# Fitting a minibinder to a helical patch of mixed chemistry

An exposed patch of aromatic and aliphatic side chains, bordered by charges, poses a double problem: a binder must cover the greasy surface while leaving each charge with water or a partner. The site on this target, a cytosolic protein from Alphaproteobacteria (possibly one domain of it), was such a patch.

Target sequence: MPRVAEIEPARALRQSPGKALPFLQPLHADSAPYVQDTVGNWLNDASKDQPDWVRSLCAQWSAENPGRATARICQRALRSIKPKP

Starting minibinder, 82 residues: MSEAEKERVLLEAARALAREVPEEEPSPLERGIFRIVYAYLYERIYPGLSDSELEEIERRMARASSYREALRDLERLRRRLQ

Structure prediction before any mutation:
């Protein structure tokens, strides 16, 4: 099956993941582990198509909120992205 | 930001996204948005629900044929819990 069939339904978020920020930003330092994991998993999925966007967001969040919750989210978000040499 | 403000912001964002997505089966990233909103409600609204009630809610949201259908189910649940 050609991959073209999935382009339109996913295009807004796949190509413009910033549209998810209203959901992500209120929760980027949430204290609940289940919330942290779900936000991190979403970012990890988005990083498959937008890895630099996810790296930048995680760098921004870590600078704004140097704490355990944000660190857990960002570690999870970045788990499939190799560190730059 | 208070928990009531977080809930309001998240639900308003979900409604705004509903105006942009097609009335079709949700994409993987759109399903992930349901899961984010659901995770927050589970931690703040749903702690008094039984495990079987939570599983049923999650099944309904996962089977939704469109983003709008999942949002309607979430809004109905929210109103019942208030």
């Amino acid at each position: 099956m050609p991959r073209v069939a999935e382009i339109e339904p996913a295009r807004a978020l796949r190509q413009s993941p910033g549209k998810a920020l209203p959901f992500l930003q209120p929760l980027h330092a949430d204290s609940a582990p289940y919330v942290q994991d779900t936000v991190g998993n979403w970012l990890n999925d988005a990083s498959k198509d937008q890895p630099d966007w996810v790296r930048s967001l995680c760098a921004q969040w870590s600078a704004e909120n140097p704490g355990r919750a944000t660190a857990r989210i960002c570690q999870r978000a970045l788990r499939s992205i190799k560190p730059k040499p | 930001m208070s928990e009531a403000e977080k809930e309001r912001v998240l639900l308003e964002a979900a409604r705004a996204l509903a105006r942009e997505v097609p009335e079709e089966e949700p994409s993987p990233l759109e399903r992930g948005i349901f899961r984010i909103v659901y995770a927050y409600l589970y931690e703040r609204i749903y702690p008094g629900l039984s495990d079987s009630e939570l599983e049923e809610i999650e099944r309904r949201m996962a089977r939704a044929s469109s983003y709008r259908e999942a949002l309607r189910d979430l809004e109905r649940l929210r109103r019942r819990l208030q």

All structures and binding outcomes here were predicted, with no affinity measurement behind them. Each mutant was compared with the parent sequence, meaning the best design up to that point, and only improvements were carried forward. Residues belong to the binder unless labelled as the target's.

## 1. Lys6Val, Glu25Met, Arg35Thr

Computed binding went down with these substitutions. In helix 1, Lys6 had formed a salt bridge with target Asp30, whereas valine rested against target Pro26. Loop position 25 stayed unengaged, and position 35 still only grazed target Thr38. The lost charge pair may have contributed, but helix 2 also lost packing against target Tyr34 and Thr38.

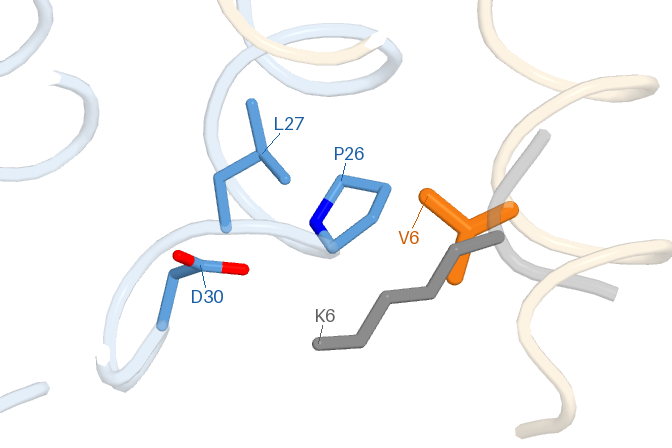
Lys6Val near target Pro26, Leu27 and Asp30, with the old side chain gray, the new one orange and target residues blue. These views use one predicted model apiece and draw its polar contacts as dashes; the description keeps to bonds found in a majority of the models.

## 2. Met1Glu, Glu25Asp, Ile33Val

Predicted binding stayed about level. In helix 2, Val33 kept isoleucine's contacts with target Phe23 and Trp42 and added target Leu13. Asp25 gained a salt bridge to target Arg11, Glu20 lost one to target Lys19, and Glu1 made no lasting contact. Gains and losses may have cancelled.

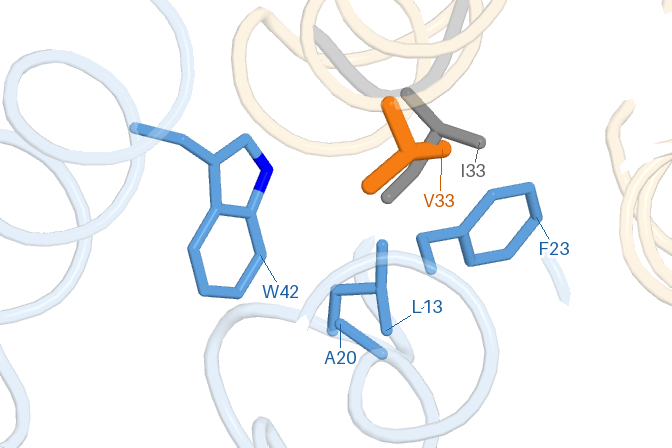
Ile33Val among target Leu13, Ala20, Phe23 and Trp42.

## 3. Leu10Pro, Leu17Phe, Ile36Leu

This mutant was a far poorer predicted binder. Leu10 and Leu17 had covered target Phe23, while Ile36 had lain against target Thr38, Val39 and Trp42. No reliable complex emerged, so new contacts could not be read. Proline, which lacks a backbone amide hydrogen, plausibly disrupted helix 1.

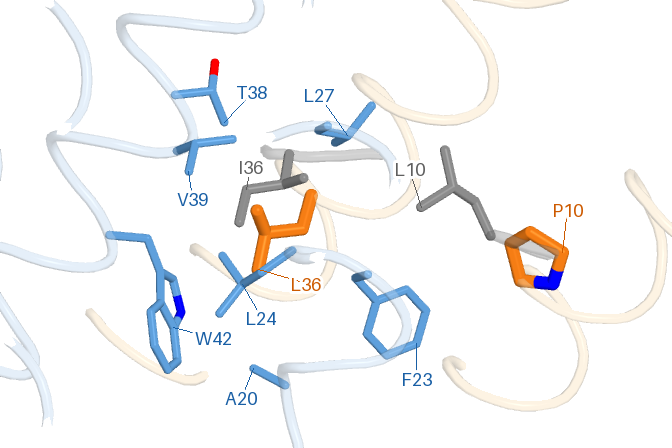
Ile36Leu and Leu10Pro with target Phe23, Leu27, Thr38, Val39 and Trp42.

## 4. Val9Thr, Gly32Trp, Glu43Tyr

Computed binding went down sharply. In helix 2, Gly32 had only brushed target Trp42, but tryptophan pressed against target Thr38, Asn41 and Trp42. Tyr43 kept glutamate's contacts with target Ala32 and Tyr34 but lost target Val35, and Thr9 settled on target Pro26. The added bulk may have kept helix 2 from seating well.

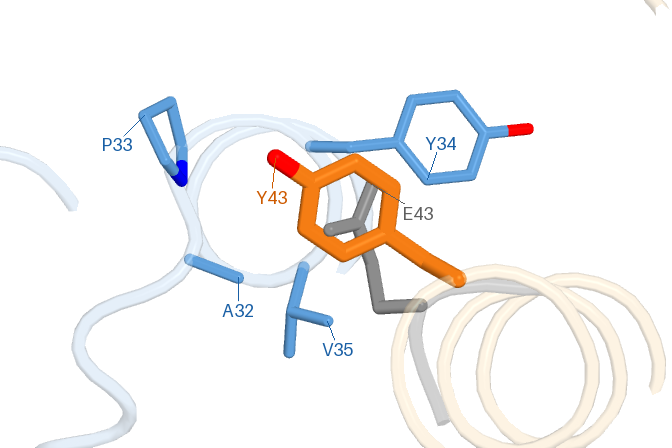
Glu43Tyr beside target Ala32, Pro33, Tyr34 and Val35.

## 5. Met1Pro, Glu43Lys, Arg44Tyr

The result was a much poorer predicted binder. Arg44 in helix 2 had paired with target Asp30, while Tyr44, like Pro1, found no steady partner. Lys43 took over the salt bridge but left target Val35, suggesting that moving the positive charge along by one residue could not replace the original arrangement.

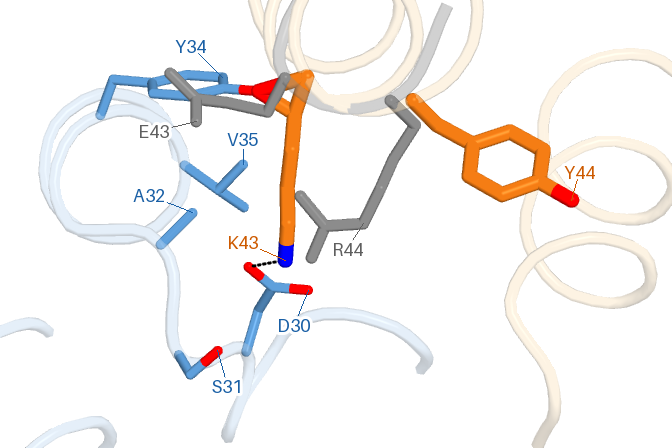
Glu43Lys and Arg44Tyr near target Asp30, Ala32, Tyr34 and Val35.

## 6. Leu10Thr, Glu25Ala, Tyr38Trp

Here computed binding went down. Leu10 had spanned target Phe23 and Leu27, but the shorter, more polar threonine reached only the phenylalanine. Neither Ala25 nor Trp38 engaged the target, so reduced hydrophobic coverage at position 10 seemed the likeliest cause.

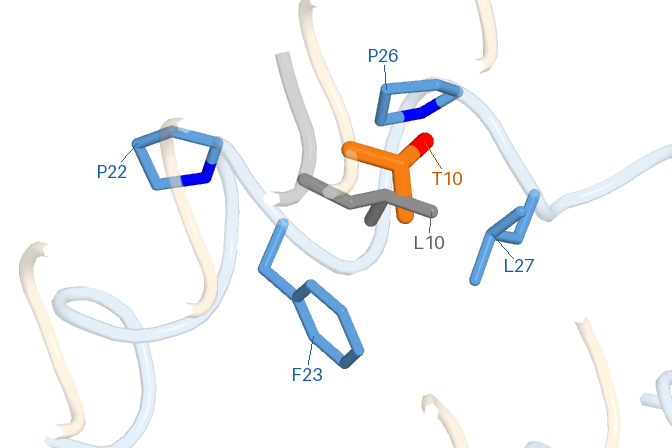
Leu10Thr facing target Pro22, Phe23, Pro26 and Leu27.

## 7. Ala14Leu, Ser27Asn, Glu43Trp

These substitutions gave a poorer predicted binder. Leu14 met target Phe23 as alanine had, but Val37 lost that ring, perhaps through crowding. Asn27, in a loop, stayed free. Trp43 lost target Val35, as tyrosine and lysine had, hinting that glutamate fitted this spot better.

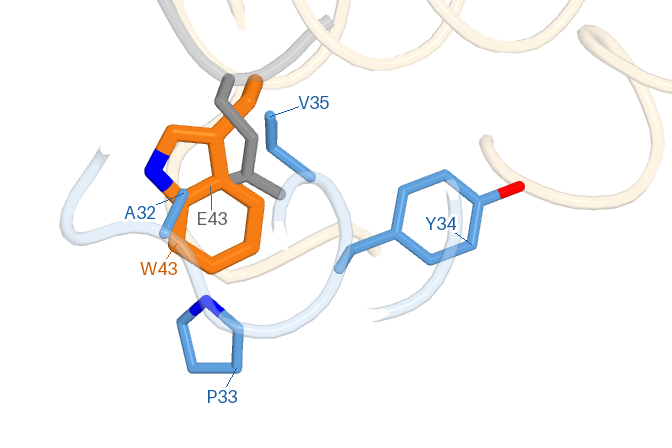
Glu43Trp alongside target Ala32, Pro33, Tyr34 and Val35.

## 8. Glu30Asp, Ile33Leu, Tyr40Phe

Computed binding went up greatly, and this mutant became the parent sequence. All three substitutions lay in helix 2. Leu33 retained target Phe23 and Trp42 and also reached target Ala20. Phe40 rested on target Leu27, as tyrosine had, and position 30 shifted its faint contact from target Leu13 to target Gln15.

Leucine favors helices more than isoleucine does, and phenylalanine has no hydroxyl to strip of water against a nonpolar surface. Either property could have helped, but neither was tested alone.

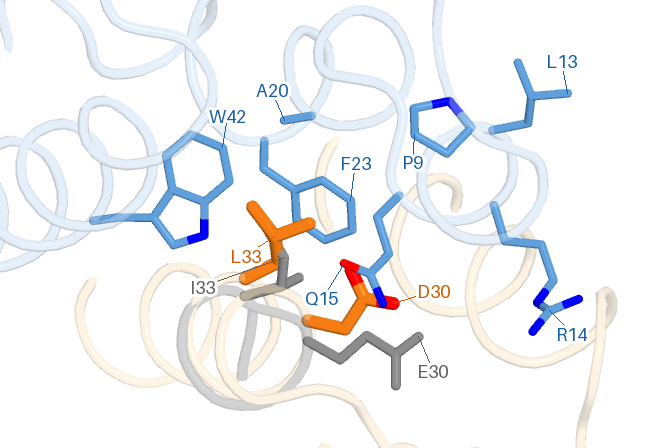
Ile33Leu and Glu30Asp with target Leu13, Gln15, Ala20, Phe23 and Trp42.

## 9. Leu11Met, Glu25Pro, Ser66Thr

This mutant was a better predicted binder and became the parent sequence. Position 11 in helix 1 and loop positions 25 and 66 had no stable target contact before or after, so their contacts did not explain the gain. Proline may have stiffened the loop leading into helix 2.

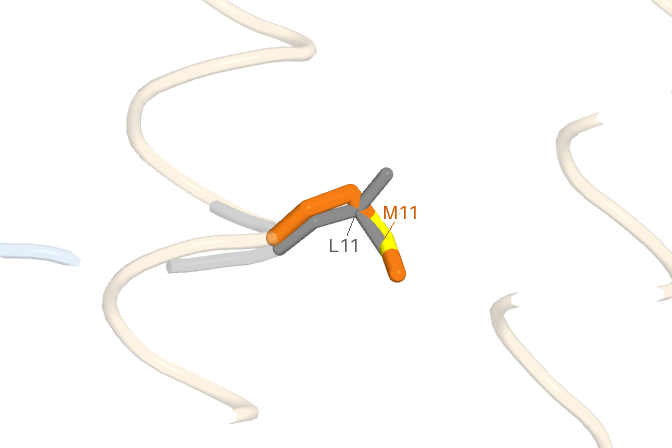
Leu11Met, with no target residue near enough to draw.

## 10. Ala13Arg, Phe40Ala, Ile57Ala

Computed binding went down steeply. In helix 1, Arg13 still lay against target Pro22 and Phe23, placing a long, charged side chain on a nonpolar surface. Ala40 still touched target Leu27, but had much less surface to offer than phenylalanine. In helix 3, Ala57 lost target Tyr34. A mismatch at 13 and thinner packing at 40 were both plausible causes.

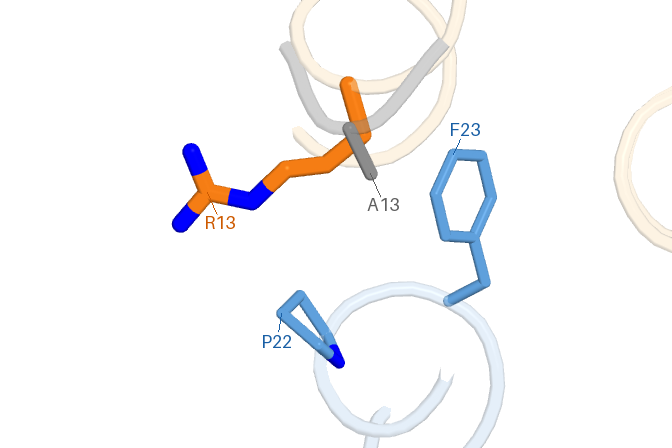
Ala13Arg against target Pro22 and Phe23.

## 11. Leu33Ile, Phe40Tyr, Gly48Ser

The combination made a far poorer predicted binder. Positions 33 and 40 regained their starting residues without changing partners, and loop residue Ser48 made no contact. Elsewhere, the parent sequence's salt bridge from binder Asp30 to target Lys19 disappeared, along with some packing by Leu17 and Arg35. This supported a preference for Leu33, Phe40 or both, although replacing glycine could also have strained its loop.

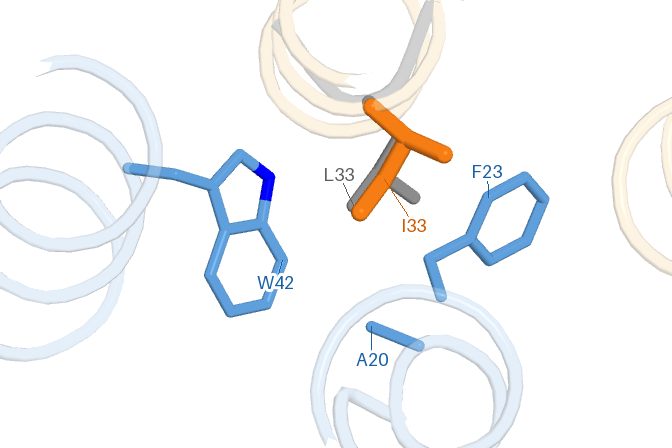
Leu33Ile amid target Ala20, Phe23 and Trp42.

## 12. Leu10Asp, Ala13His, Leu29Met

Predicted binding went down a long way, and the binder could not be placed with confidence. Leu10 and Ala13 had covered target Phe23, where a carboxylate and a larger polar ring were probably costly to bury. In helix 2, Leu29 had nestled among target Leu13, Trp42, Asp45 and Ala46; methionine's own effect remained unknown.

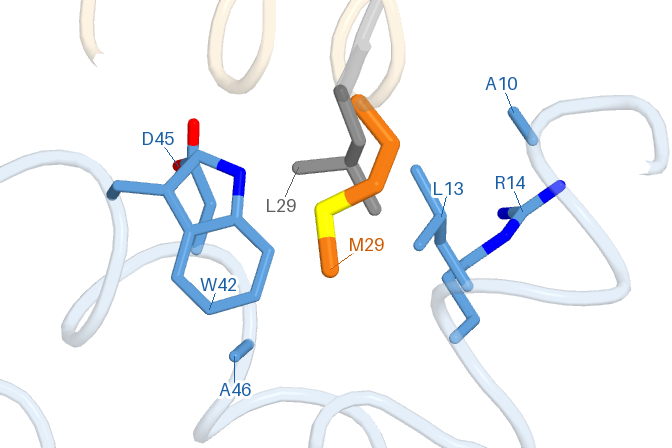
Leu29Met near target Leu13, Trp42, Asp45 and Ala46.

## 13. Ala14Tyr, Leu29Trp, Asp30Tyr

This was a much poorer predicted binder. Trp29 reached target Ala20 but gave up target Asp45 and Ala46, as well as the backbone hydrogen bond to target Trp42. Tyr30 traded the salt bridge with target Lys19 for packing on target Leu13, and Tyr14 leaned on target Phe23. Together, the large rings may have overfilled the interface.

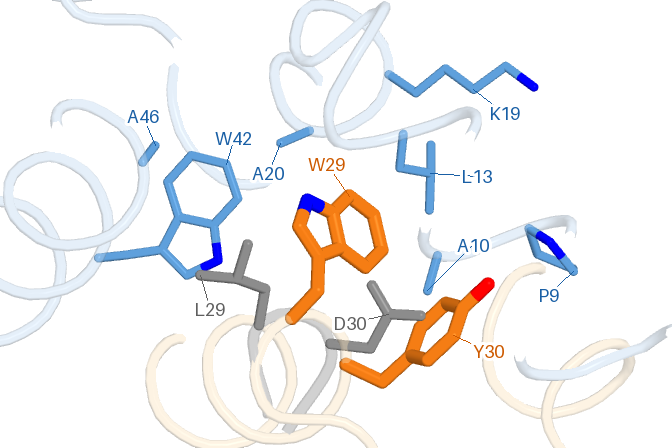
Leu29Trp and Asp30Tyr with target Leu13, Lys19, Ala20, Trp42 and Ala46.

## 14. Val9Asp, Leu10Met, Leu29Tyr

Computed binding was essentially unchanged. Unlike tryptophan, Tyr29 preserved the contacts with target Asp45 and Ala46 and the backbone hydrogen bond to target Trp42, while adding hydrogen bonds to target Asp49 and the backbone of target Asp45. These may have offset losses in helix 1, where Asp9 left target Pro22 and Pro26, Met10 held only target Leu27, and Lys6 lost its salt bridge.

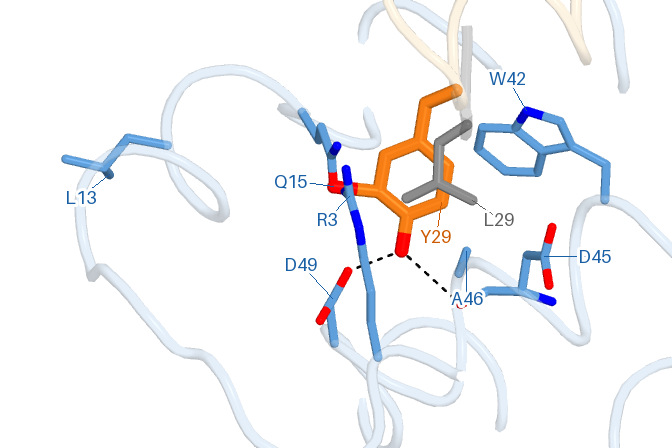
Leu29Tyr among target Gln15, Trp42, Asp45, Ala46 and Asp49.

## 15. Val9Arg, Glu24Ser, Ile57Ser

As a predicted binder, this mutant roughly matched the parent sequence. Arg9 kept target Pro26 but not target Pro22, Ser57 lost target Tyr34, and loop position 24 remained free. Positions 9 and 57 thus appeared tolerant, pointing to position 13 or 40 as the trouble in mutant 10.

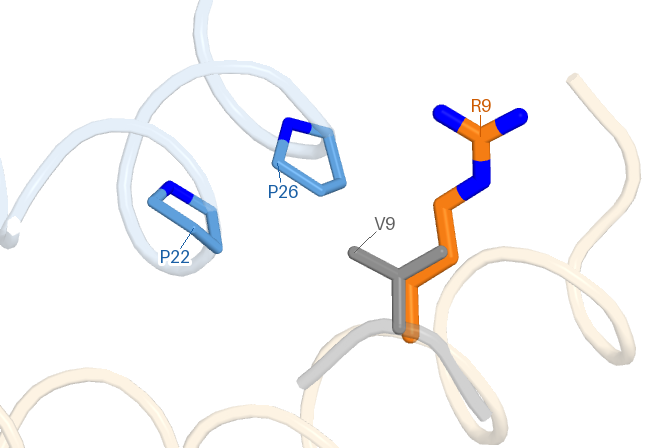
Val9Arg beside target Pro22 and Pro26.

## 16. Val9Arg, Ser27Pro, Glu55Ala

Computed binding went down. Arg9 again touched only target Pro26, and Ala55 in helix 3 stayed clear of the target. Pro27 gained a contact with target Pro9, but nearby Leu29 lost its backbone hydrogen bond to target Trp42. Since Val9Arg had been tolerated in mutant 15, a loop reshaped by proline was the likelier explanation.

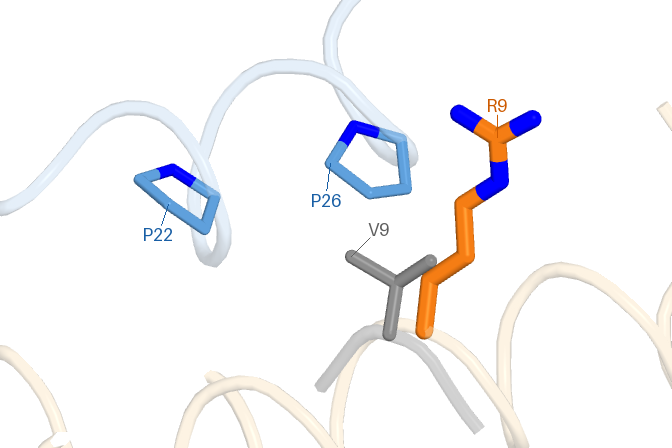
Val9Arg with target Pro22 and Pro26.

## What the target wants from a binder

Mutant 9 was the best overall, a far better predicted binder than the start, with a confidently modelled interface. It carried Leu11Met, Glu25Pro, Glu30Asp, Ile33Leu, Tyr40Phe and Ser66Thr.

Final sequence: MSEAEKERVLMEAARALAREVPEEPPSPLDRGLFRIVYAFLYERIYPGLSDSELEEIERRMARASTYREALRDLERLRRRLQ

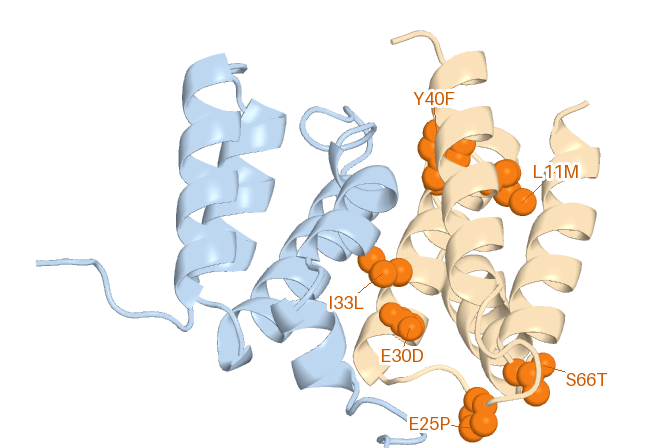
The final complex, with the target pale blue, the binder pale orange and side chains that differ from the start as orange spheres.

The predictions favored a closely fitted nonpolar core. Leu10, a small Ala13, Leu17, Leu33 and Val37 surrounded target Phe23; the aliphatic Leu29, Leu33 and Ile36 covered target Trp42; and Leu10 and the Phe40 ring met target Leu27. Position 29 also accommodated tyrosine, which kept the backbone hydrogen bond. At the rim, the favored design paired Lys6 and Arg44 with target Asp30 and binder Asp30 with target Lys19, and laid Glu43 against target Ala32 and Val35.

The predictions disfavored mutants with proline or polar residues at 10, bulkier residues at 13, 14 or 32, tryptophan at 29, alanine at 40, or replacements for Glu43 and Arg44. Because substitutions always came in groups, each of these single-position preferences remained an inference.